Q: Which surface of the target, a RidA family protein from Hyphomicrobiales, does this 86-residue minibinder cover?

Target: MSSQIPCSPARWAGDLLNVAGQLGTAKGRGLVIADGDGRESQVTAQTRQALKNVLDIVEANGLTAADVVKTTVYLVKWADYDAMHAEYTKIFPSSSDDNPPARMTMAVHELWNNALVEIDCWAYRNNKA

Starting binder: DELDELLEQIINHYAGDPEFAKELKKQAKKIRKDRDGEDFEKQLEELLRLLEKRQKKGGQSEDSQFKAQMLMQNLYIMMQYYKQNQ

Computed backbone of the complex, before any changes:
Amino acid sequence: MSSQIPCSPARWAGDLLNVAGQLGTAKGRGLVIADGDGRESQVTAQTRQALKNVLDIVEANGLTAADVVKTTVYLVKWADYDAMHAEYTKIFPSSSDDNPPARMTMAVHELWNNALVEIDCWAYRNNKA
Amino acid sequence: DELDELLEQIINHYAGDPEFAKELKKQAKKIRKDRDGEDFEKQLEELLRLLEKRQKKGGQSEDSQFKAQMLMQNLYIMMQYYKQNQ
């Protein structure tokens, strides 16, 4: 019934930006659905969209993916890990110049709207060197 | 728009069942015609009922049934959106 959940997309606490958990939802508030039928295709599509939604919020707050210091990835089925991780590393690769965010990944019983994946993060604004 | 996209996704998902796809196209036409009318929510509910009935008949792979359940979930979410934003 009611859609008024008291949940900001993100909140600043000092120089830390806490980004609320994002599902793989896009235009129209539904979960993205891949062209392929299989579960792996749907996990891949939802992960890609959830990461996009997180980064859109980070960027709306003047930060970039490089400013993300912590992520949490929630799955409903551990077997989905490889499909999720493949998309995750496109955004936060383990190689390169900057340290990737600290990450926690876990399987939970259920996510809102029967989503397959949810991702939240913390980002840090380094105003003082 | 988002409703038109979802209707097309649903119809395309059942392209391999031409008789059912024809029924879905008829229902989608009613939904589009009644977009601003009194029966709009009823027409969306009828679409959901048709999809649920088709799922119960079986004959689809597990992967196809999984995608159909996701499409029905999106229809339900959209129905709640229109209820609150009429």

A: Mostly loops, spanning target residues G28 to D37 and N113 to L116, plus a neighbouring helix. The binder meets them mainly with helix 4. All structures and outcomes here are computed predictions, plausible but unconfirmed by measurement. Each design is compared with the template, the best design so far.

Q: In helix 4, binder D63 rests against target D37 and G38, and F66 against R39, Q42 and L116. If D63→Y/F66→V were the only difference, would binding remain the same?

A: No, it is predicted to fall sharply, with no reliable placement of the binder. Losing the ring at 66 may matter, but either mutation could be responsible.

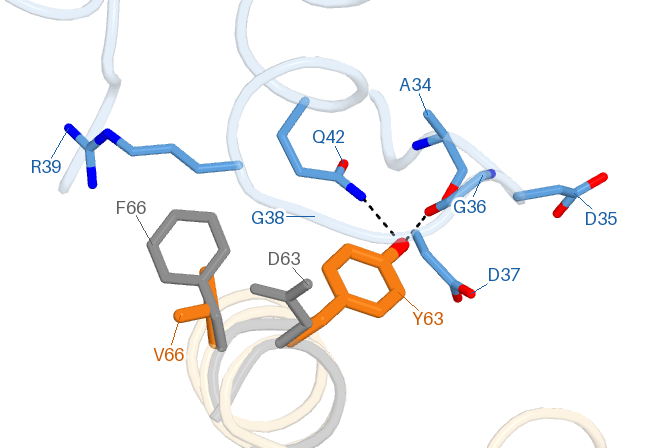
D63→Y/F66→V near target D37, R39 and Q42, with old side chains gray, new ones orange and target residues blue. In every panel, a dashed line is a polar contact in that particular model; the text goes by what most predictions agree on, which may be fewer bonds.

Q: Binder N74 touches target G30 and hydrogen-bonds to the L31 backbone. How does N74→Q affect recognition?

A: Predicted recognition suffers greatly, and the binding arrangement is uncertain. Glutamine keeps the amide, but its extra carbon may push that group out of position.

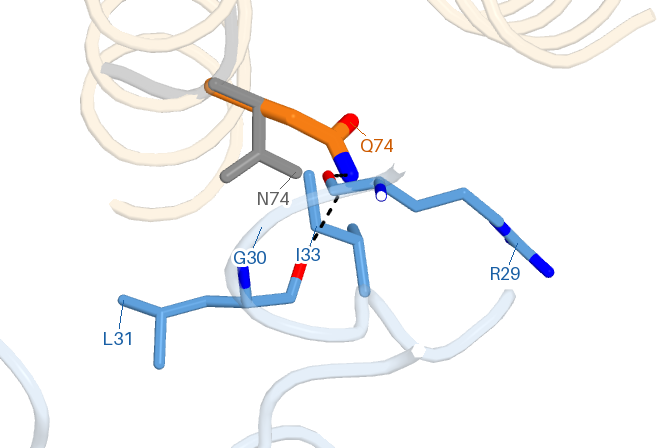
N74→Q beside target G30 and L31.

Q: Would N74→V, at that same contact, hurt how the binder sticks?

A: Yes, it's predicted to hurt. No trustworthy contacts emerge, but valine's side chain cannot hydrogen-bond, which may explain the loss.

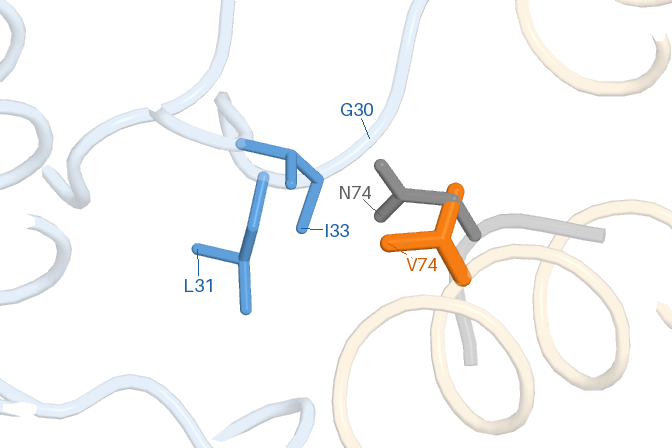
N74→V beside target G30, L31 and I33.

Q: Does replacing that asparagine through N74→Y make a stronger binder or a weaker one?

A: A much weaker one, by prediction, again without a dependable placement. Together, these substitutions suggest that the target backbone here suits a short amide.

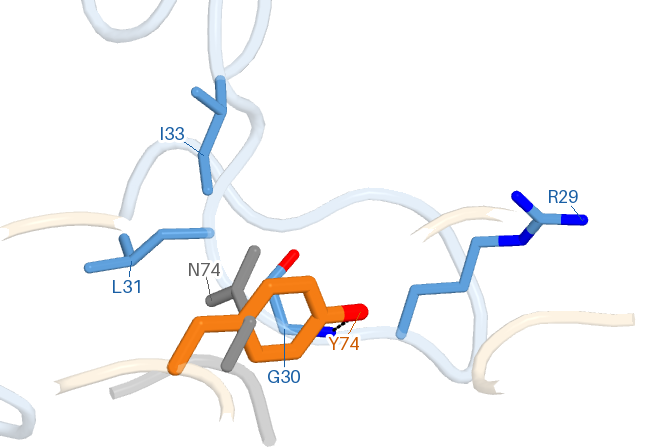
N74→Y beside target R29, G30 and L31.

Q: Binder Q9, in helix 1, grazes target I33. Binder K67 touches I33, forms a salt bridge with D37 and hydrogen-bonds to the A34 and D35 backbone. Would Q9→E/K67→Q strengthen the grip?

A: No, the predicted grip weakens greatly, leaving the contacts unclear. Both mutations make the binder more negative, which may suit this acidic loop poorly.

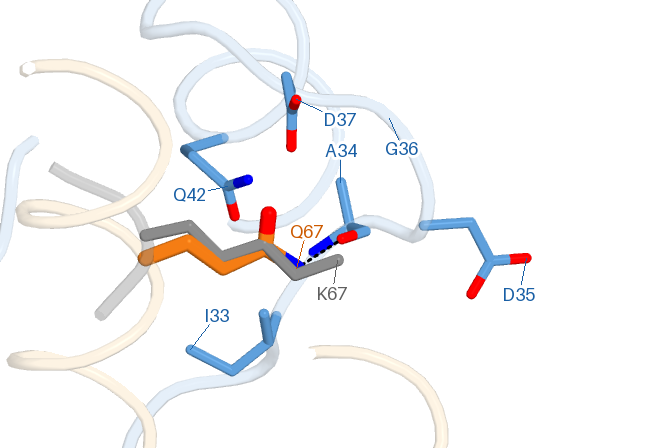
K67→Q near target A34, D35 and D37.

Q: Binder E2, in helix 1, lies against target G28. With only E2→L, would binding remain the same?

A: Yes, it is expected to stay about level. Leucine touches target G28 and R29, and binder E5 pairs with R29, but binder Q73 and I77 lose some packing. These shifts may cancel.

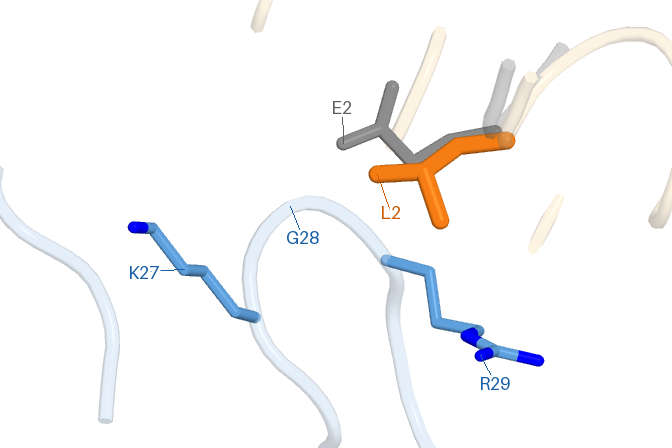
E2→L near target G28 and R29.

Q: Binder I77 sits against target R29 and N113. What does I77→E do to recognition?

A: Predicted recognition looks essentially the same, so the starting binder remains the template. Glutamate keeps the N113 contact but forms no salt bridge with R29, despite their opposite charges.

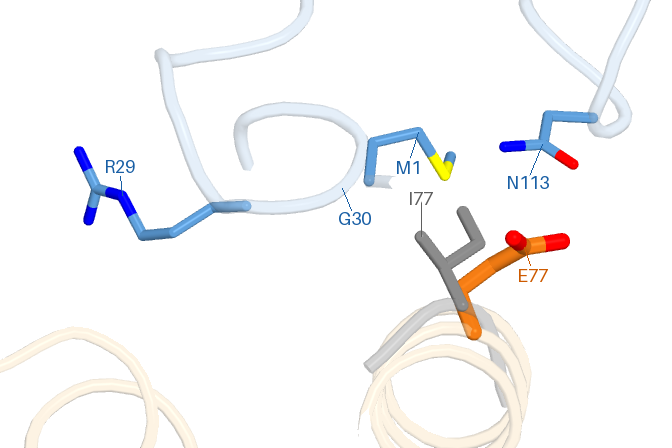
I77→E near target R29 and N113.

Q: Binder F66 nestles against target R39, Q42 and L116. Would F66→Y hurt binding?

A: No, it is predicted to help greatly, and this becomes the template. Tyrosine stays against Q42 and L116 while hydrogen-bonding to target Q46 and the N114 backbone. Its added hydroxyl probably anchors the ring between the target's helix and loop.

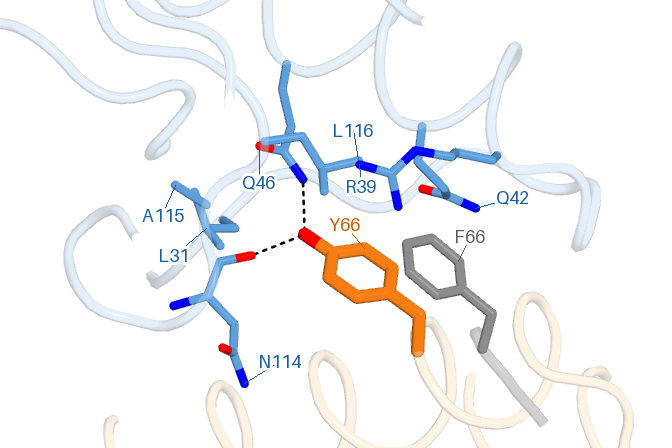
F66→Y among target Q42, Q46, N114 and L116.

Q: In helix 1, binder E2 now touches target R29, and H13 hydrogen-bonds to target D37. Is E2→W/H13→K stronger or weaker?

A: Stronger in the predictions, and both mutations carry forward. W2 lies against R29, and K13 forms a salt bridge with D37. An aromatic face suits arginine and a positive charge suits aspartate, so either could contribute.

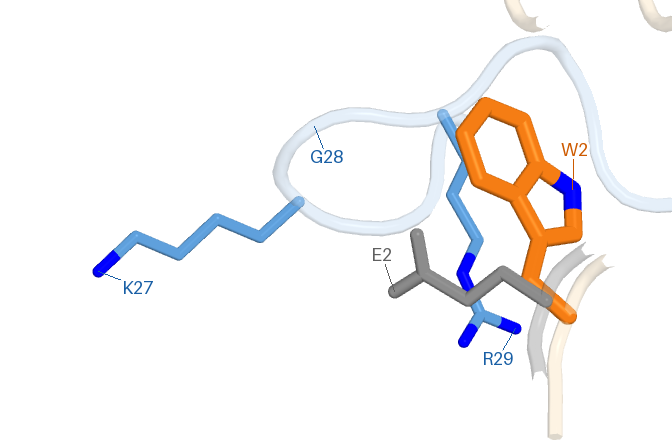
E2→W near target G28 and R29.

Q: Binder Y66 links target Q46 and N114 while touching Q42 and L116. Would Y66→Q tighten the grip?

A: No, the modelled grip is far weaker. Glutamine retains only the L116 contact, and binder K67 loses its salt bridge. A flexible polar group apparently cannot replace the ring's bulk and reach.

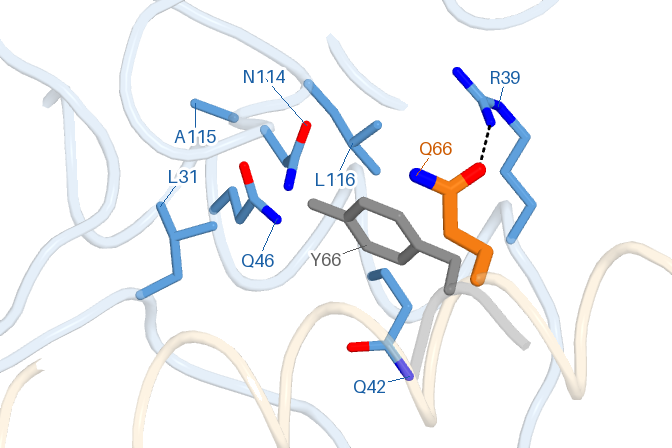
Y66→Q among target Q46, N114 and L116.

Q: Binder M70 touches target I33 and N114, and L71 also meets I33. Would binding remain the same with M70→H/L71→I?

A: No, it is expected to decrease. Both still touch I33, and H70 reaches target L31 and N113, but binder K13 loses its pairing with D37. That loss, or a polar histidine on a hydrophobic patch, may be responsible, though I71 could contribute too.

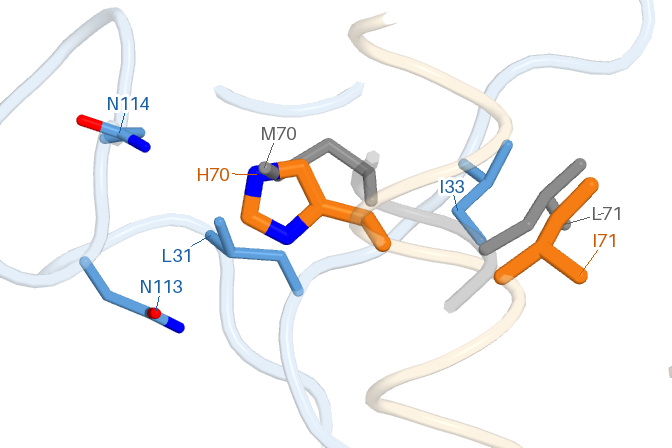
M70→H/L71→I near target L31, I33 and N113.

Q: Binder K67 holds target I33, D37 and the backbone from A34 to G36, while M70 meets I33 and N114. How does K67→V/M70→V affect recognition?

A: Predicted recognition improves, making this the template. V67 rests on target D37 and Q42, and V70 on L31 and I33. Compact packing may outweigh the lysine's lost polar bonds, although neither valine is assessed alone.

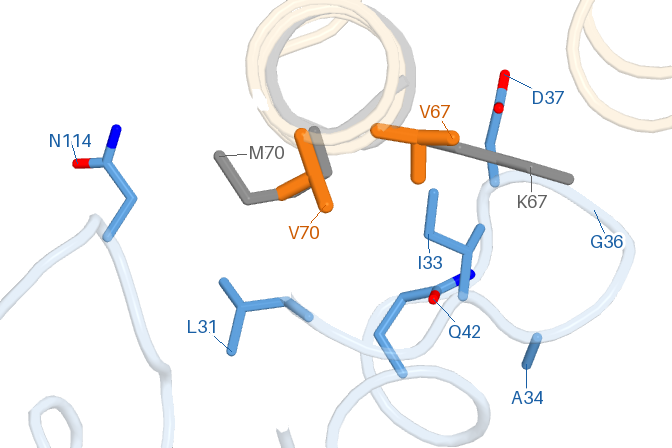
K67→V/M70→V near target L31, I33, D37 and Q42.

Q: Binder Y66 still hydrogen-bonds to target Q46 and the N114 backbone. Would Y66→F hurt?

A: Yes, it's predicted to hurt. Phenylalanine keeps only the contact with target L116. Since just the hydroxyl is removed, its hydrogen bonds probably explain tyrosine's advantage.

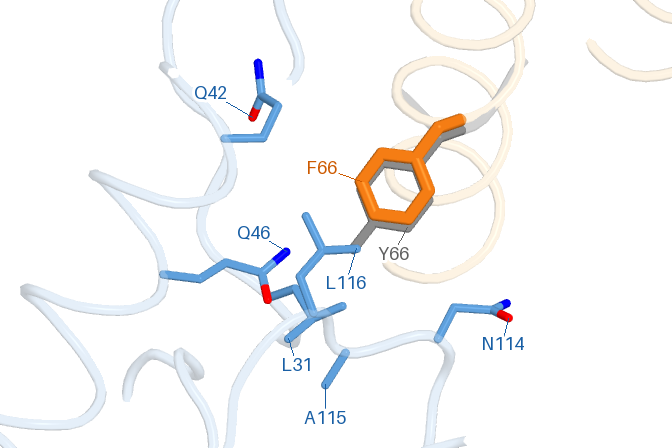
Y66→F among target Q46, N114 and L116.

Q: Binder S64 hydrogen-bonds to target D37, and V67 touches D37 and Q42. Which describes S64→N/V67→Y, stronger or weaker?

A: Much weaker, as computed. Y67 reaches target I33, D37 and the A34 backbone, but N64 only brushes D37 and binder K13 loses its salt bridge. The larger side chains may disturb the arrangement around that aspartate.

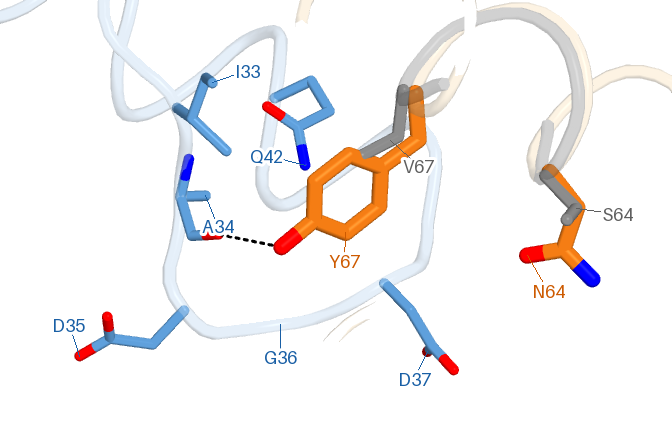
S64→N/V67→Y near target I33, A34 and D37.

Q: Binder W2 lies on target R29, and V67 on D37 and Q42. Would W2→E/V67→K strengthen the grip?

A: No, it weakens the predicted grip. E2 still touches R29, and K67 regains its D37 salt bridge and bonds to the target's A34 and D35 backbone. The contacts don't explain the decline.

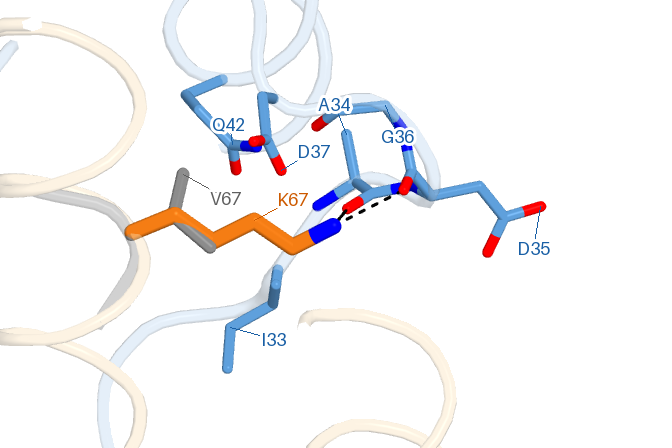
V67→K near target A34, D35 and D37.

Q: Binder V70 covers target L31 and I33, and Q73 hydrogen-bonds to N114 and the N113 backbone. With V70→W/Q73→N, would binding remain the same?

A: Yes, approximately, in the predictions, so the template stands. W70 packs broadly and bonds to the target's N113 and N114 backbone. However, N73 scarcely reaches N113 and binder Y66 loses its hydrogen bonds, so gains and losses may balance.

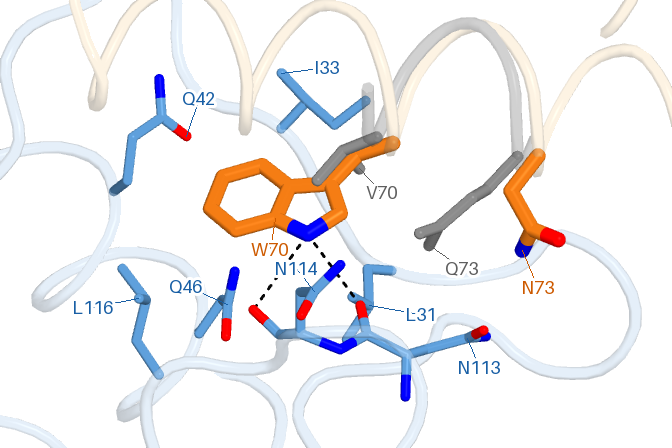
V70→W/Q73→N near target L31, I33, N113 and N114.

Q: Which design is best overall?

A: The one carrying E2→W/H13→K/F66→Y/K67→V/M70→V. It is predicted to bind far better than the starting binder, with a confidently modelled interface.

Final binder: DWLDELLEQIINKYAGDPEFAKELKKQAKKIRKDRDGEDFEKQLEELLRLLEKRQKKGGQSEDSQYVAQVLMQNLYIMMQYYKQNQ

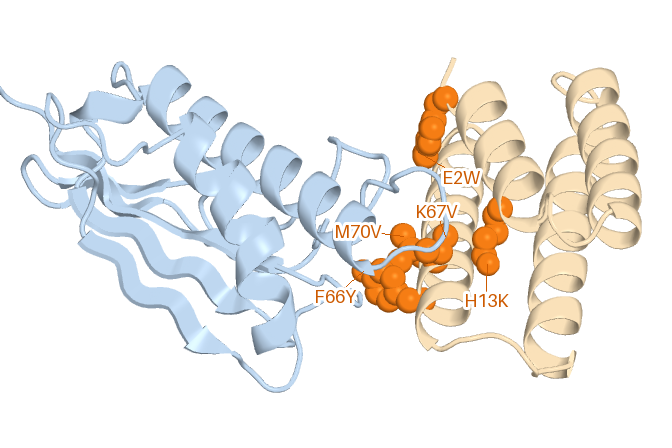
The final complex, with the target pale blue, the binder pale orange and side chains that differ from the start as orange spheres.

Q: What does this target want from a binder?

A: The predictions most clearly favor two features of helix 4: tyrosine at 66, bridging target Q46 and the N114 backbone, and asparagine at 74, meeting the L31 backbone. Between them, they favor valines at 67 and 70 as a pair, with binder V70 and L71 covering the target's hydrophobic L31 and I33 patch.

Binder K13 and S64 engaging target D37, and W2 against target R29, also appear favorable, though that evidence comes from paired mutations. Position 77 tolerates glutamate. The predictions argue against replacing N74, removing the ring or hydroxyl at 66 and, less certainly, crowding target D37 or making the binder more negative near it.